# Variants of a minibinder against adenosylcobinamide kinase

The target is adenosylcobinamide kinase from Niallia: MHFITGGSLHGKKSWALTFAKEQGFVNGKVIRLFDAKKIDIESDKEQSTDFYIMEGLEWMIKHRLQEESLEQTIVYMKTFVEELLQWERIEKNRCVFLIGSDITKGIVPIDKEDRMWRDATGLIFQQIVKKADRVDVIWYGLNERLK

The starting binder, 82 residues long, is: MPSFRERFGEAAEEFMEEFGLSPVQRLFFLVRARRVLRILLKQAGDDAPMDKARRSLRKAAEEAAEDPDSMGEEVRAFAASQ

Structure prediction before any mutation:
Amino acid sequence: MHFITGGSLHGKKSWALTFAKEQGFVNGKVIRLFDAKKIDIESDKEQSTDFYIMEGLEWMIKHRLQEESLEQTIVYMKTFVEELLQWERIEKNRCVFLIGSDITKGIVPIDKEDRMWRDATGLIFQQIVKKADRVDVIWYGLNERLK
Amino acid sequence: MPSFRERFGEAAEEFMEEFGLSPVQRLFFLVRARRVLRILLKQAGDDAPMDKARRSLRKAAEEAAEDPDSMGEEVRAFAASQ
């Protein structure tokens, strides 16, 4: 699993797409996590998908926090990440590029909901970093490898 | 012969002028530009590509030139949270 973070609109998706092609991945799908009510990763042999770009992780977290507790959201996100890792283990040539914006920078929000979102995103990102094989931060189109 | 740091500094000044950045916006931009410089020096040293530097600097300057009222709101929101 390759986790990619950094500021909003810093070119994380474009960097990930370019990087995936440079690594030899050929059949990818882009999934917008904030649009998906149901995320279905099929092990369809006919599709031969070898990578996913999954973007908007912070917005997926926000949406779940509106419907359930912080603890329930954390459990859901751990299960989601484990399912992605299982998909990768089916084949050697698979990778999920998981993209989440760093929303912890700037002025601390006054709104309690936004503070909880910021805290939840930080906690979940820390857990993802532990499980990911590679972590990059994107800064105005430039990558810094953290892991 | 100007070093990459000198050429980078000149490009940063050009973008601050091109986008008409205010003193507050220049501070915002320069903080971000410093990290761009550090990344490029770490990756390629004095051979770092100026075209890549200019692209990143332009994006940072565009962000800094966004509505000054939004930046003022962020500062006021921070003060109110104290």

All structures and shifts in binding described here are computed predictions, unconfirmed by measurement.

1. For the A60L variant, predicted affinity stays about level with that of the template, the best design so far, which here is the starting binder. The template has no reliable docked position, whereas the variant sets Leu60, in binder helix 3, against target Tyr140. This nonpolar contact brings no clear advantage, and the change is not kept.

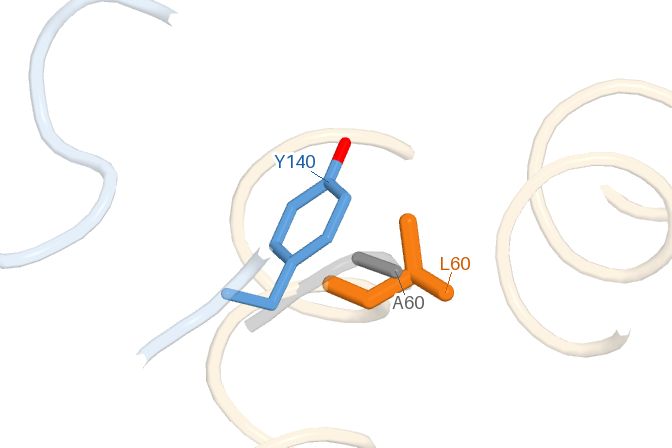
A60L beside target Tyr140, with the old side chain gray, the new one orange and target residues blue. Dashes in these pictures mark polar contacts in a single prediction; only those that persist from model to model count as bonds in the text.

2. S56K+E74G is predicted to weaken binding. A long cation replaces a small hydroxyl side chain in binder helix 3, while glycine may loosen helix 4. Neither design docks convincingly, so contacts cannot explain the loss. The template stands.

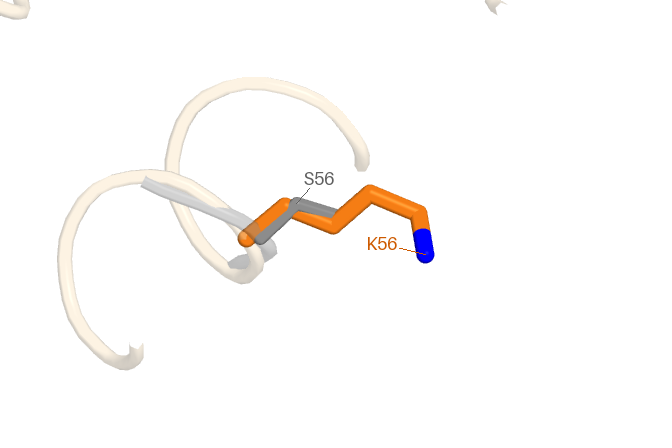
S56K, with the old binder laid onto the new pose and no target residue near enough to draw.

3. The computed verdict on V31T+R32Q is a loss of binding. Binder helix 2 gains a hydroxyl at position 31 and loses a positive charge at 32. Placement on the target remains uncertain, and both changes are dropped.

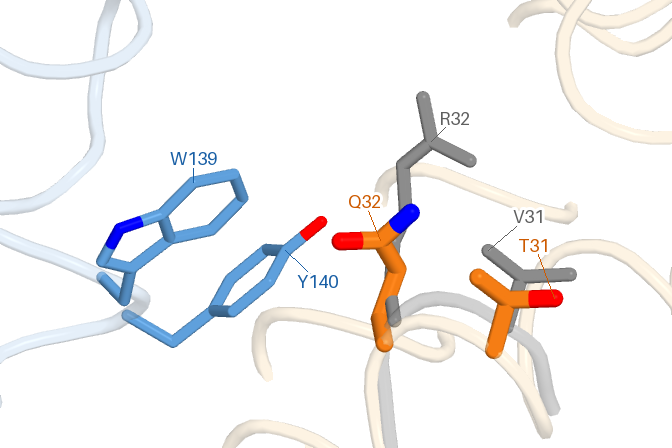
V31T+R32Q with target Trp139 and Tyr140.

4. Under I39W+K59F, modelled affinity goes down. Bulky aromatic rings enter binder helices 2 and 3 and may be hard to accommodate, but there is no dependable pose in which to check this. Neither is kept.

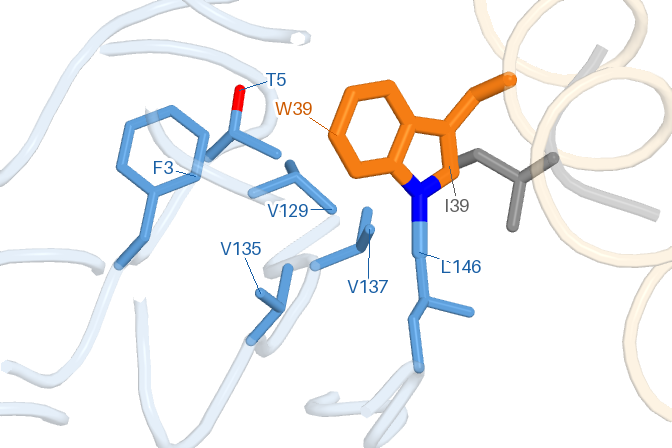
I39W, with the old binder laid onto the new pose, near target Phe3, Thr5, Val129, Val135, Val137 and Leu146.

5. According to the prediction, L40V+E63D binds worse than the template and is set aside. Each change shortens a binder side chain by one carbon, in helices 2 and 3 respectively. Reach may therefore matter, although the binding mode is unresolved before and after.

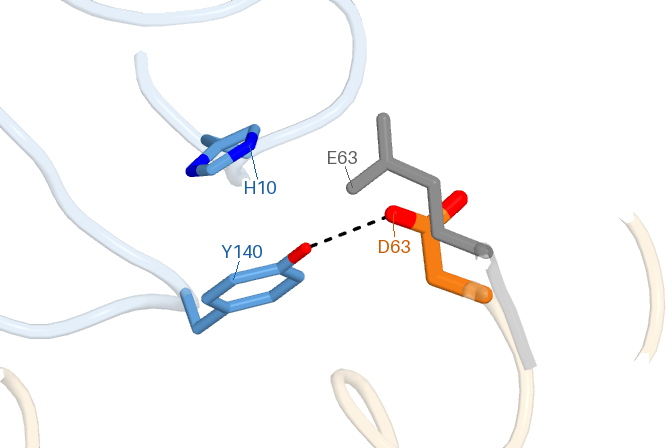
E63D with target His10 and Tyr140.

6. R32L+V75L destabilizes the modelled complex. Binder helix 2 loses the charge and hydrogen-bond donors of Arg32, and helix 4 gains nonpolar bulk. With no trustworthy contacts to compare, the cause stays open, and the template is unchanged.

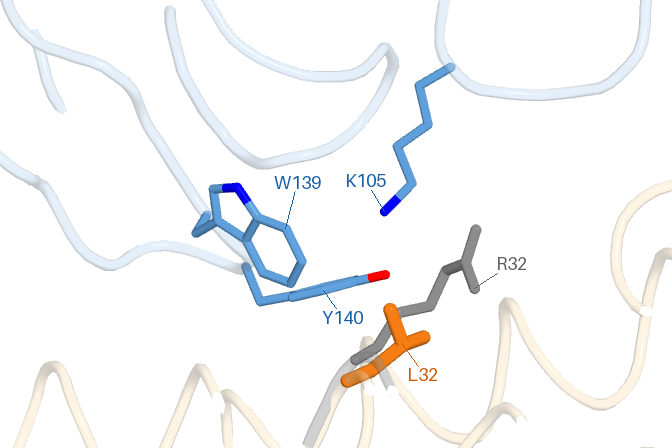
R32L with target Lys105, Trp139 and Tyr140.

7. For the R35P+A80L variant, predicted affinity falls relative to the template. Proline lacks a backbone amide hydrogen and plausibly distorts binder helix 2, though the larger residue in helix 4 could also contribute. Docking stays uncertain, and the pair is discarded.

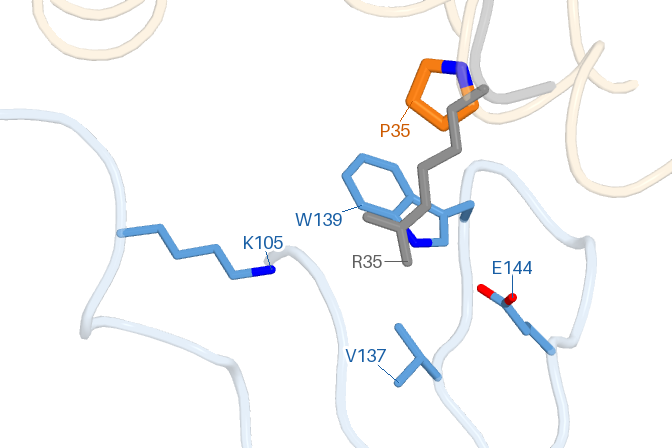
R35P with target Lys105, Val137, Trp139 and Glu144.

8. In the computed comparison, K52Q+E63W weakens binding. Binder helix 3 gives up two charged side chains for an amide and a large indole. No settled interface shows which change matters, and neither goes forward.

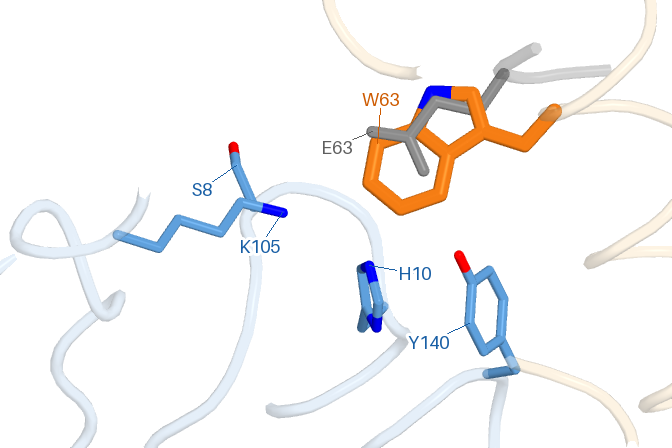
E63W with target Ser8, His10, Lys105 and Tyr140.

9. The binding prediction for R32L+A60V is a loss. Binder Arg32 is again removed, now alongside a modest enlargement at position 60, and no reliable pose emerges. The resemblance to variants 3 and 6 suggests that the arginine is useful, and the template retains it.

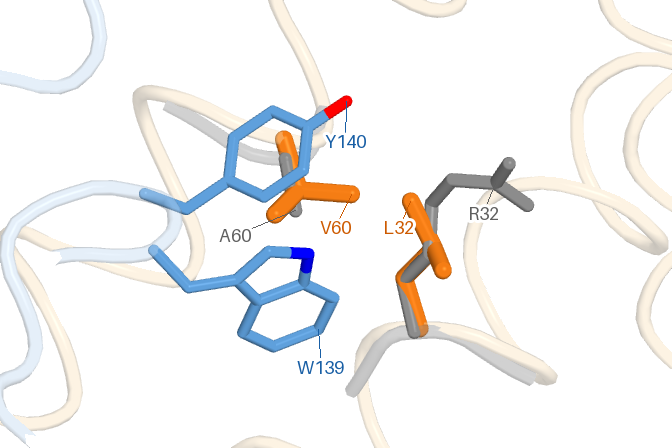
R32L+A60V, with the old binder laid onto the new pose, beside target Trp139 and Tyr140.

10. Under V36L+S56A, expected affinity goes down. A nonpolar side chain grows in binder helix 2, and a hydroxyl disappears from helix 3. Both designs are placed too uncertainly to reveal a cause, so the starting binder remains the template with the loss unexplained.

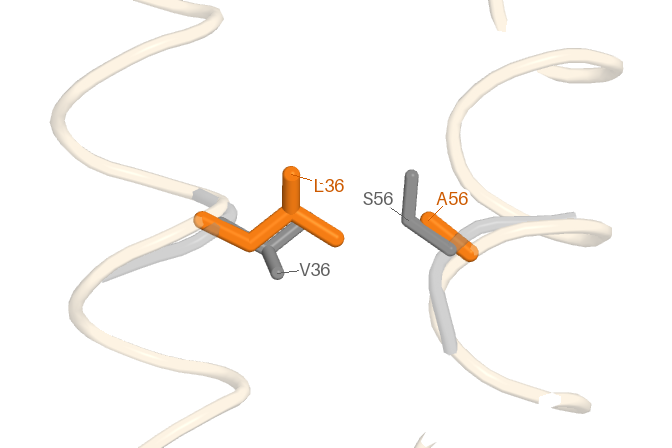
V36L+S56A, with the old binder laid onto the new pose and no target residue near enough to draw.

11. According to the prediction, K59M binds better than the template. With lysine at this helix 3 position the binder has no defined fit; with methionine it docks, and Met59 rests against target His10 and Tyr140. Methionine is flexible like lysine but uncharged, so it probably costs less to bury against these rings. This single change earns the credit, and the variant becomes the template.

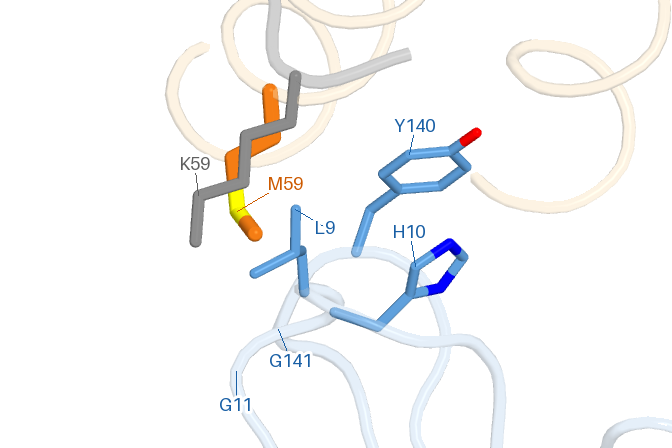
K59M with target Leu9, His10, Gly11, Tyr140 and Gly141.

12. A60I+E66R greatly stabilizes the modelled complex, and both helix 3 changes are carried forward. Binder Ala60 already touches target Tyr140, and Ile60 offers that ring more nonpolar surface. Binder position 66 has no lasting target contact as either residue, while binder Ser56 loses its packing against target Leu142. Isoleucine is the likelier contributor, but the pair is not separated. Size alone seems insufficient, since leucine at 60 gives no gain in variant 1; shape or the presence of Met59 may matter.

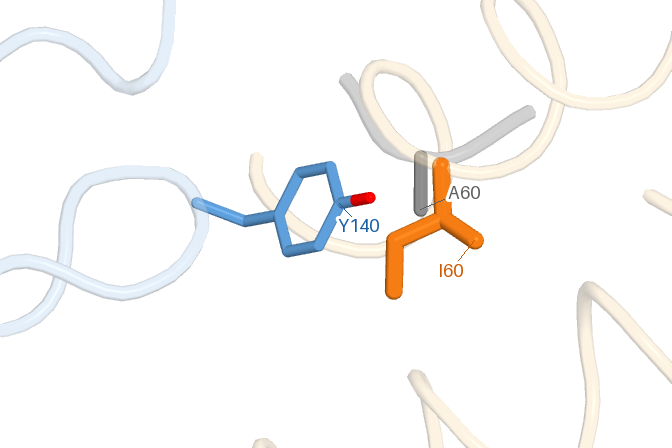
A60I with target Tyr140.

13. For the S56L variant, predicted affinity falls far below that of the template. Binder Ser56 lies against target Tyr140 and hydrogen-bonds to its backbone, whereas with leucine the binder no longer docks reliably. The site appears to need a small hydrogen-bonding group, which also fits the losses in the paired variants carrying lysine or alanine here. Serine stays.

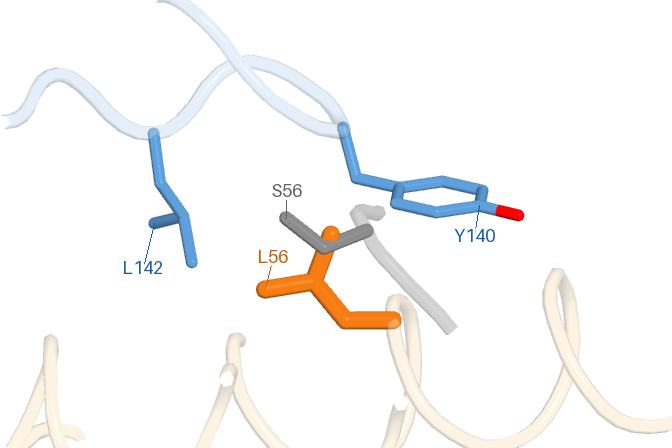
S56L with target Tyr140 and Leu142.

14. D67I+F78Y is predicted to strengthen binding. Neither binder Asp67, in a loop, nor Phe78, in helix 4, holds a steady target contact, but both replacements meet target Ile107. Binder Phe28 and Met71 join them there, and binder Arg32 gains a hydrogen bond to the backbone of target Lys105, while binder Ser56 stops packing against target Tyr140. A hydrophobic cluster around target Ile107 plausibly explains the gain, though the share of each change is unknown. Both enter the template.

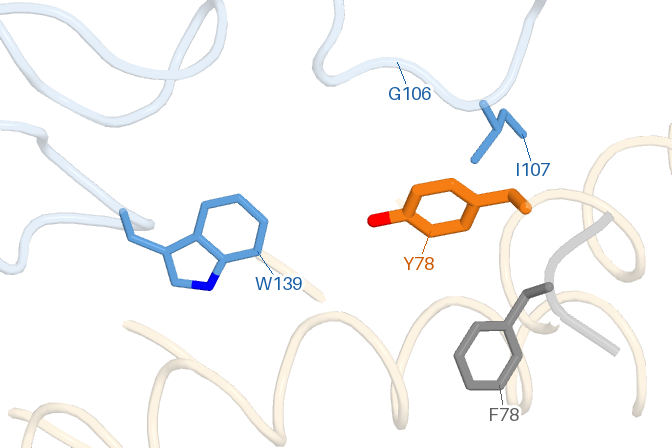
F78Y, with the old binder laid onto the new pose, beside target Gly106, Ile107 and Trp139.

15. The computed verdict on E63T+Y78T is a large loss of binding. Binder Glu63 hydrogen-bonds to target Tyr140, which Thr63 only grazes, and Thr78 fails to keep the contact of Tyr78 with target Ile107. Binder Arg32 also loses its bond to the backbone of target Lys105. A close approach of like charges between binder Arg35 and that lysine disappears, evidently without compensating. Threonine seems too short at both sites, and the template stands.

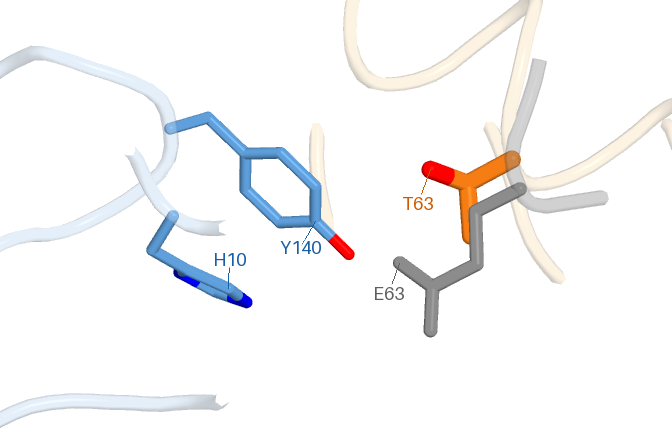
E63T with target His10 and Tyr140.

16. Under R32L+Q43Y, modelled affinity goes down sharply. In binder helix 2, Leu32 still lies against target Trp139 and Tyr140, but the hydrogen bonds that Arg32 makes to both, and to the backbone of target Lys105, are gone. Binder Gln43 bonds to the backbone of target Asn143, whereas Tyr43 instead leans on target Glu144. Binder Val36 gains contact with target Trp139, and binder Arg35 no longer crowds target Lys105. Packing appears a poor substitute for the lost hydrogen bonds, and neither change is kept.

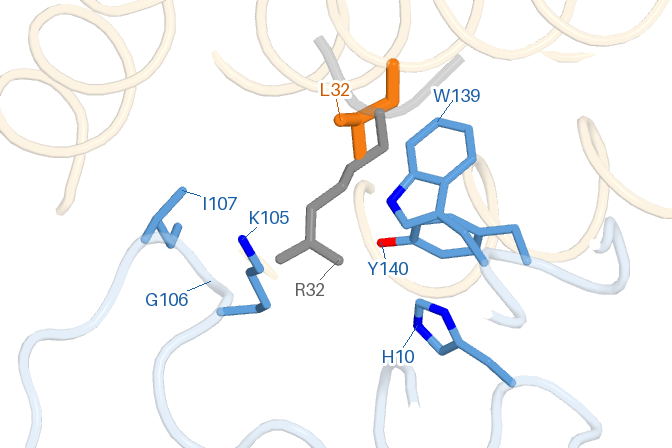
R32L with target His10, Lys105, Gly106, Ile107, Trp139 and Tyr140.

The best design overall is variant 14, which carries K59M+A60I+E66R+D67I+F78Y. It has a well-defined modelled interface and is predicted to bind far better than the starting binder.

Its sequence is: MPSFRERFGEAAEEFMEEFGLSPVQRLFFLVRARRVLRILLKQAGDDAPMDKARRSLRMIAEEAARIPDSMGEEVRAYAASQ

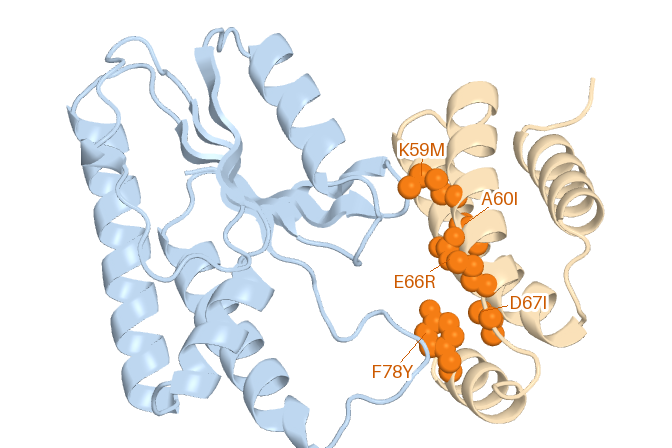
The whole final complex, with the target pale blue, the binder pale orange and side chains that differ from the start as orange spheres.

The predictions favor a binder that surrounds target Tyr140 with both packing and hydrogen bonds. Binder helix 3 supplies flexible, uncharged Met59, which also reaches target His10, along with branched Ile60, small polar Ser56 and the long carboxylate side chain of Glu63. From helix 2, Arg32 links target Lys105, Trp139 and Tyr140. Every variant replacing binder Arg32 or Glu63 fares worse, although always with a second change present.

The predictions also favor nonpolar cover on two further patches. Binder Phe28, Ile67, Met71 and Tyr78 gather around target Ile107, while binder Val36, Ile39, Leu40 and Lys52 meet Leu142 in a target strand. Along that strand, binder Gln43 bonds to the backbone of target Asn143, and binder Arg35 forms a salt bridge with target Glu144.

The clearest things to avoid in the binder are leucine at 56 and lysine at 59. The paired changes also argue, less directly, against short side chains at 63 and 78, proline within helix 2, and trading the hydrogen bonds at 32 and 43 for packing alone.